Reading a Protein Interface, One Step at a Time

The target is [Ribosomal protein bS18]-alanine N-acetyltransferase, from the Terrabacteria group.

Target sequence: MIRKAVVNDITYLVRIEKKVFTQSLGESFLYDELLLNPFAHYFVYELNKEIIGYIGYRAIDSNAEMMNFCMDPEYQGQGYGTEVLNYSIEYLKTLGVSSVLLEVRKSNKTAQAIYEKFGFVKSHIRKNYYQTEDAFVYIKEV

Starting binder, the first baseline: DEAFLREQFRKLERVDDPREFRRIFDEALFVIMRKGDEDKFEELKRAYREFRRRNPDKTGLGAFLRRR

The predicted pose of the binder on its target:
């Protein structure tokens, strides 16, 4: 089941982030996003009362930007990531969103392939966006 | 806090560099979130709309904080 994230989820979100990324957004950041930021829209995939992944956006008017997207490694490659992408994009459309943007490391070929398969299109490059590495900017019109 | 926010909103009206806009926007957002002031959130939305109108590019309010 995919649902809106709540503050009780934060501990599990941070745990998943640490498995997938070098750094987590952190509990403090996620508390602010979930409780205080009206522009934020975060979703979790809950399977048998276990949080297996999440996705988060900020949206203003017709424009949304993906803040983070990660799936627990044990559940990758099984279509769950695609399900949460699909659900979250449909939700954003109900808010009047027509364009979704994300940044991804040039070296992260796996994530790039997933986004391209889902219909995101490479738009441009942001030089040294990740300190010593460029970012590709991907955009999906929805 | 009010003086700080007034200054940040003045800057947002004049800045055209997307990275600078994002930095100033996030500084204001951080303070507004602590206050819970709905009128200030609406003011931020207006600043974003005006920025997009002046700069019709696809620069978003991205994961700037991930690189802190």
């Amino acid at each position: 089941m995919i649902r809106k994230a709540v503050v009780n989820d934060i501990t599990y979100l941070v745990r998943i982030e640490k498995k997938v990324f070098t750094q987590s957004l952190g509990e403090s950041f996620l508390y602010d996003e979930l409780l205080l930021n009206p522009f934020a829209h975060y979703f979790v995939y809950e399977l048998n009362k276990e949080i297996i992944g999440y996705i988060g956006y900020r949206a203003i008017d017709s424009n949304a930007e993906m803040m983070n997207f990660c799936m627990d490694p044990e559940y990758q490659g099984q279509g769950y990531g695609t399900e949460v992408l699909n659900y979250s994009i449909e939700y954003l459309k109900t808010l009047g969103v027509s364009s979704v943007l994300l940044e991804v490391r040039k070296s992260n070929k796996t994530a790039q392939a997933i986004y391209e398969k889902f219909g995101f299109v490479k738009s441009h490059i942001r030089k040294n966006y990740y300190q010593t590495e460029d970012a590709f900017v991907y955009i999906k019109e929805v | 806090d009010e003086a700080f926010l007034r200054e940040q909103f003045r800057k947002l009206e004049r800045v055209d560099d997307p990275r600078e806009f994002r930095r100033i926007f996030d500084e204001a957002l951080f303070v507004i979130m602590r206050k819970g002031d709905e009128d200030k959130f609406e003011e931020l939305k207006r600043a974003y709309r005006e920025f997009r109108r002046r700069n019709p590019d696809k620069t978003g309010l991205g994961a700037f904080l991930r690189r802190r």

The structures and the outcomes below are all computed, not measured: each effect is predicted from a modelled complex judged at its interface, and whether any of these designs really binds is unknown.

Problem: The first step makes two mutations in the binder, F25T in its second helix and R66L in the loop near its end. Phe25 lies against the target's Phe39 and Ile60, while Arg66 only grazes the target's Phe21, Gln23 and Leu25. Is the double mutant predicted to weaken or strengthen the association of the binder with the target?

Solution: It is predicted to weaken it, so the baseline stays as it was. Neither Thr25 nor Leu66 keeps a steady contact with the target. Threonine is probably too small and too polar to replace a phenylalanine beside Phe39 and Ile60, though the pair doesn't show how much Leu66 adds to the loss.

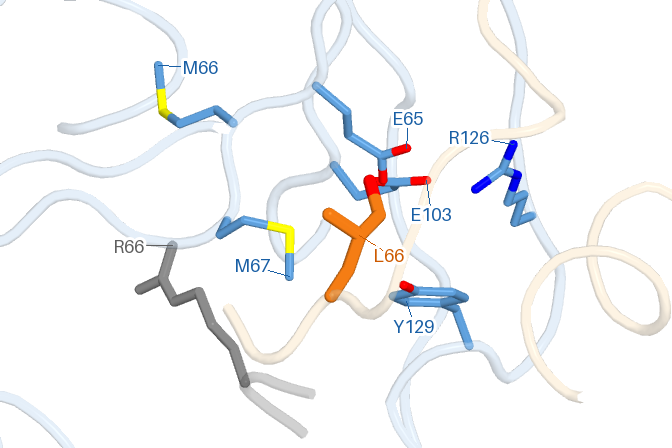
R66L in close-up, with the old side chain in gray, the new one in orange and the target's Glu65, Met66, Met67, Glu103, Arg126 and Tyr129 in blue. In every panel, a dashed line is a polar contact in that particular model; the text goes by what most predictions agree on, which may be fewer bonds.

Problem: From the same baseline, this step combines G60R and R66E, both in the binder's final loop. Gly60 lightly touches the target's Glu65, and Arg66 makes the glancing contacts already described. I need a binder predicted to be at least as good as the baseline. Does this one clear that bar?

Solution: Yes, it roughly matches the baseline in the prediction, but it doesn't surpass it and isn't carried forward. Arg60 forms salt bridges with the target's Glu65 and Glu103, and Glu66 forms one with Arg105 while resting on Tyr130. Meanwhile, the backbone of the binder's Gly62 lets go of Glu65. The new charge pairs may simply be paying for that lost hydrogen bond.

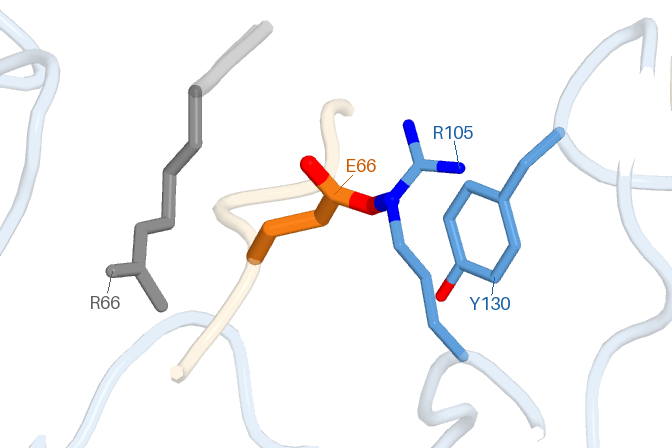
R66E in close-up, with the target's Arg105 and Tyr130.

Problem: Now take R22M, in the second helix, with R67T, in the final loop. Arg22 hydrogen-bonds to the target's Tyr129, and Arg67 just reaches Tyr130. Assess whether the double mutant is likely to gain or lose affinity for the target.

Solution: Likely neither; predicted affinity about holds, and the baseline is unchanged. Met22 grazes the target's Arg58, and Thr67 grazes Gln23 and Arg105. Nearby, the binder's Leu29 gains Asn37 and its Phe30 gains Asp32 and Leu36, while Met33 gives up Asn37. These small gains may offset the hydrogen bond that methionine, a nonpolar residue, cannot make.

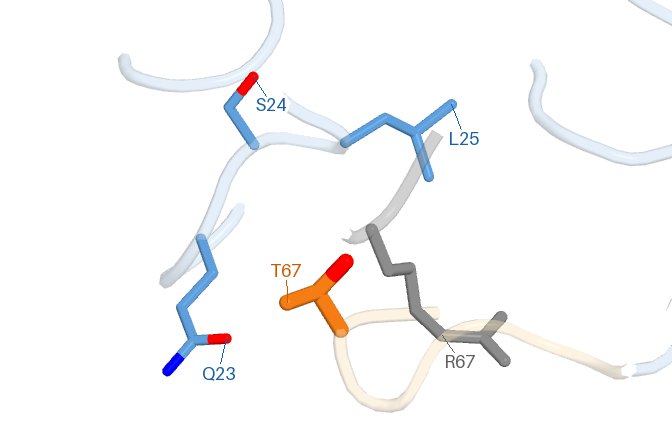
R67T in close-up, with the target's Gln23, Ser24 and Leu25.

Problem: The third helix is next, with Y48T and R52H. Tyr48 rests on the target's Ile60, and Arg52 has only a slight contact with Asn63. Is this pair of mutations predicted to weaken the association, or to strengthen it?

Solution: It is predicted to do neither, and the baseline stays. Thr48 keeps a slight contact with Ile60, as His52 does with Asn63. The binder's Arg66 now lies against the target's Tyr129, but Gly62 loses its backbone hydrogen bond to Glu65. The contacts don't fully explain why giving up the tyrosine ring costs so little.

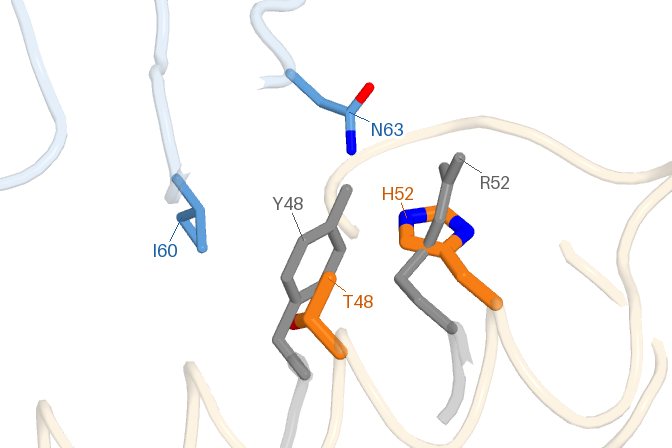
Y48T and R52H in close-up, with the target's Ile60 and Asn63.

Problem: This step brings in two lysines, L44K in the third helix and A63K in the final loop. Leu44 sits against the target's Phe39, and Ala63 lightly meets Met67, Glu103 and Tyr129. Is the result predicted to be at least as good as the baseline?

Solution: No, it falls far short, and the baseline stays. The model doesn't settle on a reliable placement for the binder, so no new contacts can be read. A charged lysine is probably a poor partner for Phe39, but the two mutations can't be separated here.

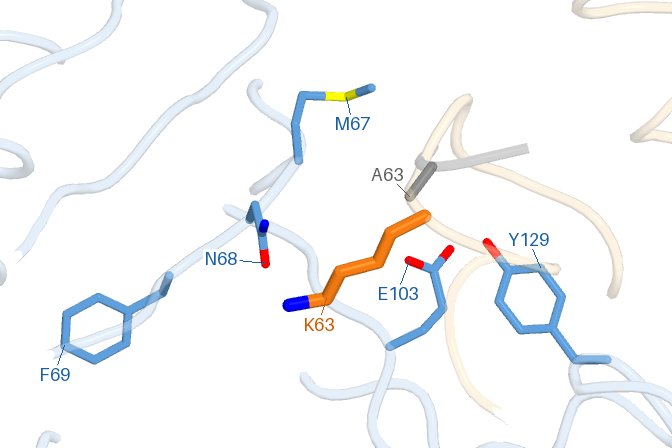
A63K in close-up, with the target's Met67, Asn68, Phe69, Glu103 and Tyr129.

Problem: Consider R34W, in the second helix, together with F41Y, in the third. Arg34 has no steady contact with the target, while Phe41 lies against Pro38 and Phe39. Is the double mutant likely to gain or lose affinity?

Solution: It is likely to lose affinity, according to the prediction, and the baseline holds. Yet Trp34 finds the target's Leu36, and Tyr41 keeps both of its neighbours. Elsewhere the binder's Pro18 and Thr59 pick up Arg126, and Ala63 picks up Met67. The contacts don't explain this loss, a reminder that more contacts need not mean a better design.

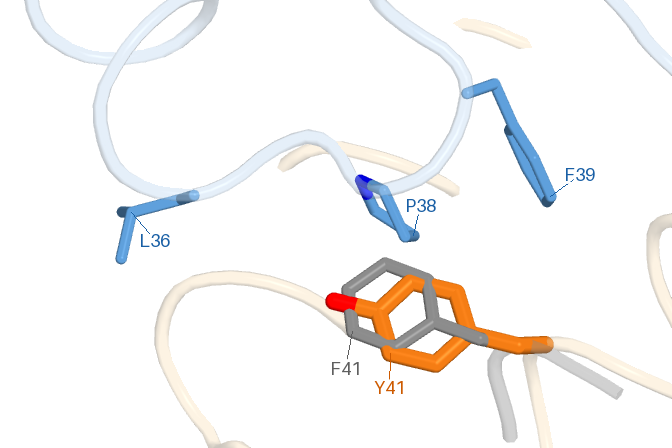
F41Y in close-up, with the target's Leu36, Pro38 and Phe39.

Problem: Two gentle-looking mutations come next, M33I in the second helix and Y48F in the third. Met33 covers the target's Leu36 and Asn37, and Tyr48 rests on Ile60. Would you predict a weaker or a stronger association?

Solution: The prediction is a weaker one, so the baseline remains. Ile33 keeps both contacts of the methionine, and Phe48 keeps Ile60 and adds Asn63. The binder as a whole shifts on the target, and its Phe30 now meets the target's Phe29. The shift may matter, but the contacts alone don't account for the loss.

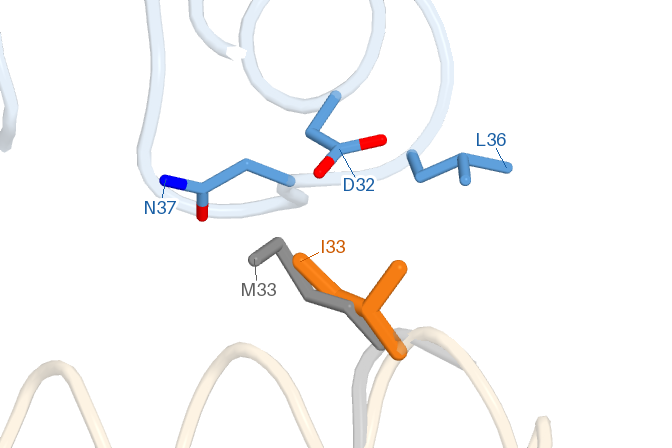
M33I in close-up, with the target's Asp32, Leu36 and Asn37.

Problem: F25M and R34A both fall in the second helix. Phe25 touches the target's Phe39 and Ile60, and Arg34 touches nothing steadily. Does this variant reach the baseline's predicted level?

Solution: No, it is predicted to fall far short, and the baseline stays. No dependable placement emerges, so the new contacts are unknown. Methionine is hydrophobic but has no aromatic ring, which may be what Phe39 and Ile60 miss; the loss of Arg34 could also contribute.

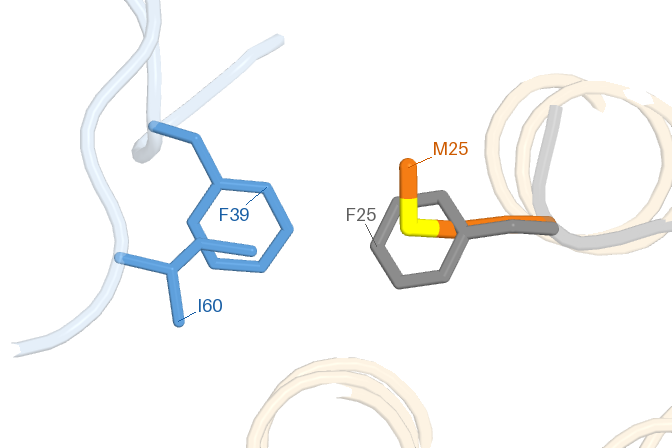
F25M in close-up, with the target's Phe39 and Ile60.

Problem: This step pairs R22N, in the second helix, with R67W, in the final loop. Arg22 hydrogen-bonds to the target's Tyr129, and Arg67 only skims Tyr130. Is affinity likely to rise or fall?

Solution: Likely neither; the prediction is about level with the baseline, which is kept. Asn22 has no steady contact, but Trp67 spreads over the target's Phe21, Gln23, Ser24 and Leu25. The binder's Leu29 also gains Asn37, and Phe30 gains Asp32 and Leu36, while Met33 loses Asn37. Tryptophan's large surface probably explains its wider reach, though it brings no clear overall gain.

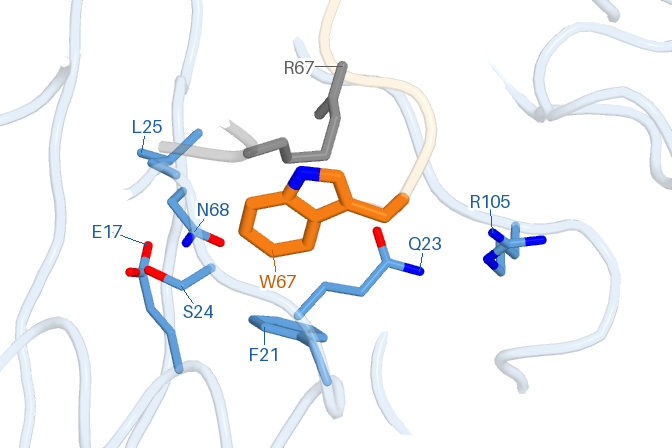
R67W in close-up, with the target's Glu17, Phe21, Gln23, Ser24, Leu25, Asn68 and Arg105.

Problem: Y48T and R66E have each appeared before, with other partners. Here they come together. Tyr48 rests on the target's Ile60, and Arg66 grazes Phe21, Gln23 and Leu25. Is the combination predicted to weaken or strengthen the association?

Solution: It is predicted to do neither, and the baseline is unchanged. Thr48 keeps a faint contact with Ile60, Glu66 skims Gln131, and the binder shifts on the target. Glu66 doesn't form the salt bridge with Arg105 seen earlier, so that charge pair probably depends on the pose.

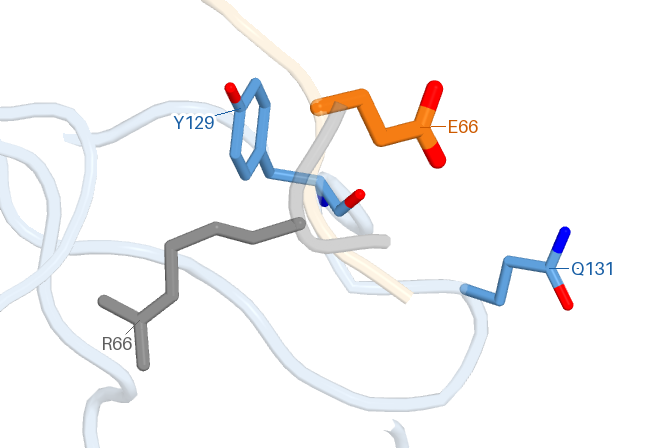
R66E in close-up, with the target's Tyr129 and Gln131.

Problem: Two tyrosines enter the second helix, R22Y and F25Y. Arg22 hydrogen-bonds to the target's Tyr129, and Phe25 lies on Phe39 and Ile60. Can this variant be expected to equal the baseline?

Solution: No, the prediction is far worse, and the baseline stays. Again the model gives no trustworthy placement. Tyr25 keeps an aromatic ring but adds a polar hydroxyl, which may not suit Phe39 and Ile60. Tyr22 could be at fault too, even though Met22 and Asn22 were tolerated in their pairs.

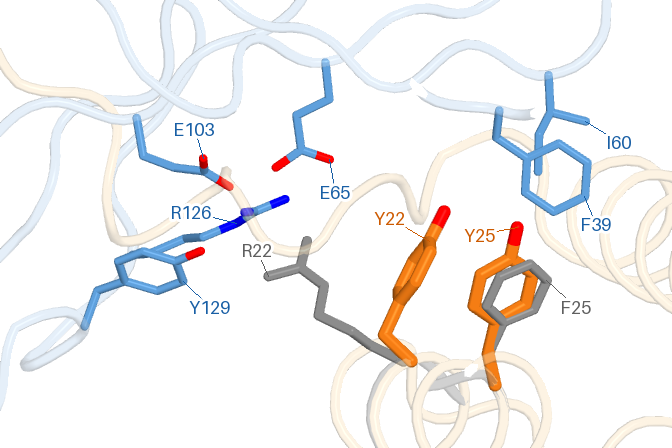
F25Y and R22Y in close-up, with the target's Phe39, Ile60, Glu65, Glu103, Arg126 and Tyr129.

Problem: Now both new side chains are larger: L29F in the second helix and T59W in the final loop. Leu29 lies against the target's Phe39, and Thr59 lightly touches Arg126. Judge whether affinity is likely to be gained or lost.

Solution: It is likely to be lost, and by a large margin in the prediction, so the baseline stays. The binder's placement is too uncertain to read contacts from. There may be no room for the extra bulk, but nothing shows which mutation matters more.

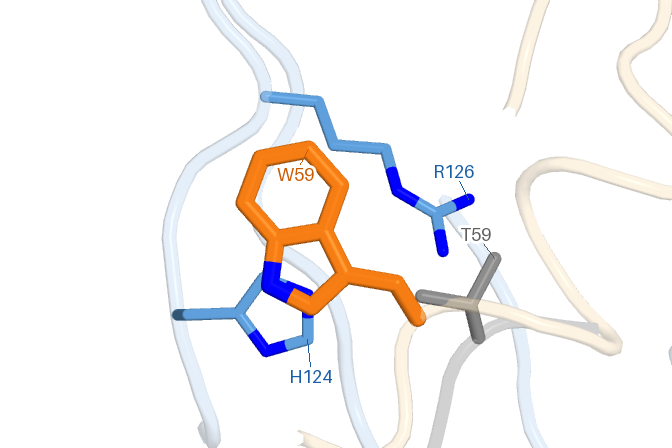
T59W in close-up, with the target's His124 and Arg126.

Problem: G62S and R67Q both change the final loop. The backbone of Gly62 hydrogen-bonds to the target's Glu65, and Arg67 only skims Tyr130. Is the association predicted to weaken or strengthen?

Solution: It is predicted to strengthen, and both mutations enter the baseline. Ser62 keeps the backbone hydrogen bond, adds one from its side chain to Glu65, and lies against Glu65 and Met67. Gln67 merely grazes the target's Phe21, Thr22 and Asn108. Serine's small hydroxyl probably suits Glu65, though the pair doesn't isolate its effect.

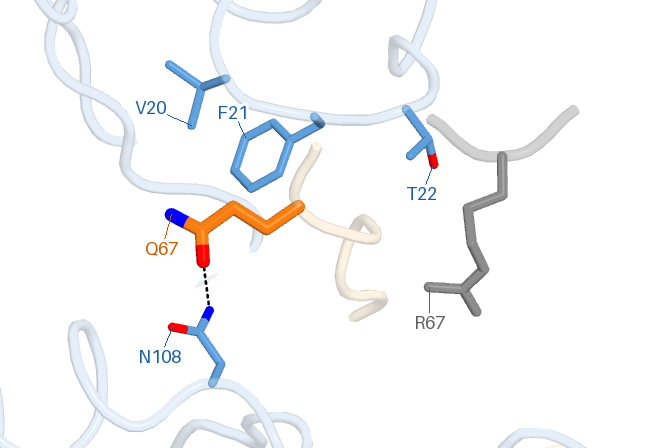
R67Q in close-up, with the target's Val20, Phe21, Thr22 and Asn108.

Problem: On the new baseline, this step tries R19D, in the second helix, and A63G, in the final loop. The side chain of Arg19 hydrogen-bonds to the backbone of the target's Tyr129 and lies against that residue. Ala63 has no steady contact. Does the variant at least match the baseline in the prediction?

Solution: Yes, and it surpasses it, so both mutations are carried forward with G62S and R67Q. Asp19 forms a salt bridge with the target's Arg126, and Gly63 lightly touches Glu103 and Tyr129. The binder's Thr59 gains a hydrogen bond to Arg126, and Ser62 gains one to Glu103. Placing a negative charge by Arg126 is a likely reason, but Gly63 may also help.

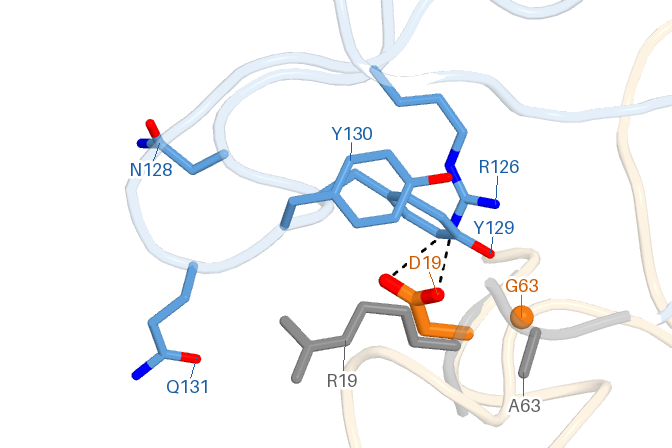
R19D and A63G in close-up, with the target's Arg126, Asn128, Tyr129, Tyr130 and Gln131.

Problem: Two serines are tried, L29S in the second helix and R52S in the third. Leu29 lies against the target's Phe39. Arg52 now hydrogen-bonds to Asn63 and rests on Asn63 and Leu101. Is affinity likely to be gained or lost?

Solution: It is likely to be lost, with a large predicted drop, and the baseline stays. Neither serine holds a steady contact, and the binder shifts. Asp19 loses Arg126, while Met33 and Arg34 both lose Asp32; the one gain is a hydrogen bond from the side chain of Arg66 to the backbone of Glu103. Serine is probably too short and polar to do the work of either residue.

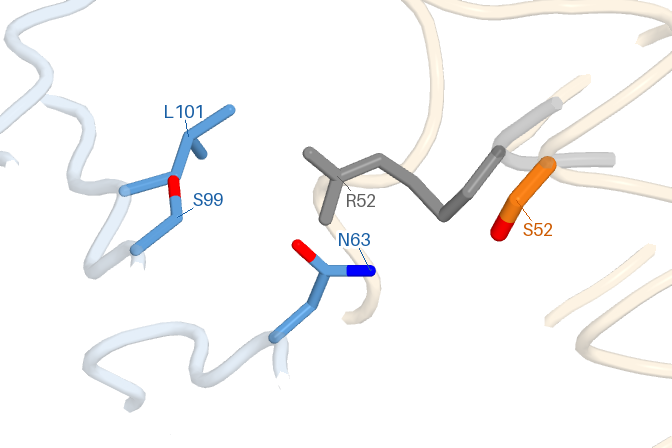
R52S in close-up, with the target's Asn63, Ser99 and Leu101.

Problem: F64Y and R68K are conservative mutations in the final loop. Phe64 lies against the target's Phe29 and Met67, and Arg68 grazes Gln23. Is the association predicted to weaken or strengthen?

Solution: It is predicted to do neither, so the baseline is kept. Tyr64 stays on Phe29 and trades Met67 for Leu25, while Lys68 skims Phe21 and Arg105. Keeping the aromatic ring and the positive charge probably explains why so little changes.

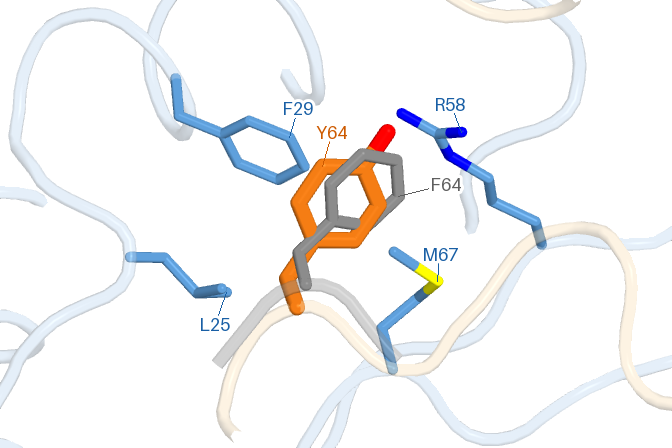
F64Y in close-up, with the target's Leu25, Phe29, Arg58 and Met67.

The overall best is therefore the baseline carrying G62S, R67Q, R19D and A63G, and it is predicted to be far better than the starting binder.

Final binder: DEAFLREQFRKLERVDDPDEFRRIFDEALFVIMRKGDEDKFEELKRAYREFRRRNPDKTGLSGFLRQR

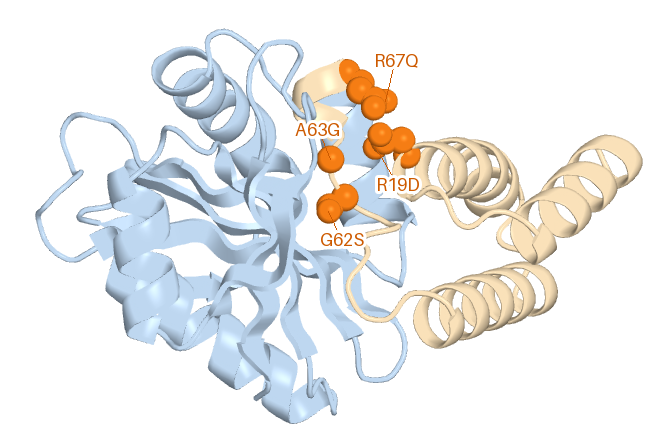
The whole final complex, with the target in pale blue, the binder in pale orange and the side chains that differ from the start as orange spheres.

What does this target want from a binder? The predictions favor a hydrophobic face against its Pro38, Phe39 and Ile60, supplied by Phe25, Leu29, Phe41 and Leu44. Phe25 looks the least replaceable: threonine, methionine and tyrosine all came with losses. At 29 and 44, avoid small polar or charged side chains, and be wary of extra bulk at 29. Since every step changed two residues, these remain strong suspicions rather than isolated effects.

Around that face, the predictions favor matched charges: Asp19 with the target's Arg126, Asp26 with Arg58, Arg34 with Asp32 and Arg49 with Asp61. Asp26 and Arg49 were never varied. In the final loop, a small residue at 62 that keeps its backbone hydrogen bond to Glu65 looks valuable, with serine adding side-chain hydrogen bonds to Glu65 and Glu103. An aromatic at 64 suits Phe29.

Positions 22, 67 and 68 look more forgiving, as each accepted at least one change without a predicted loss. So did position 48, where threonine was tolerated twice, although phenylalanine came with a loss alongside M33I. Such positions leave room to explore, while the hydrophobic face is best left alone.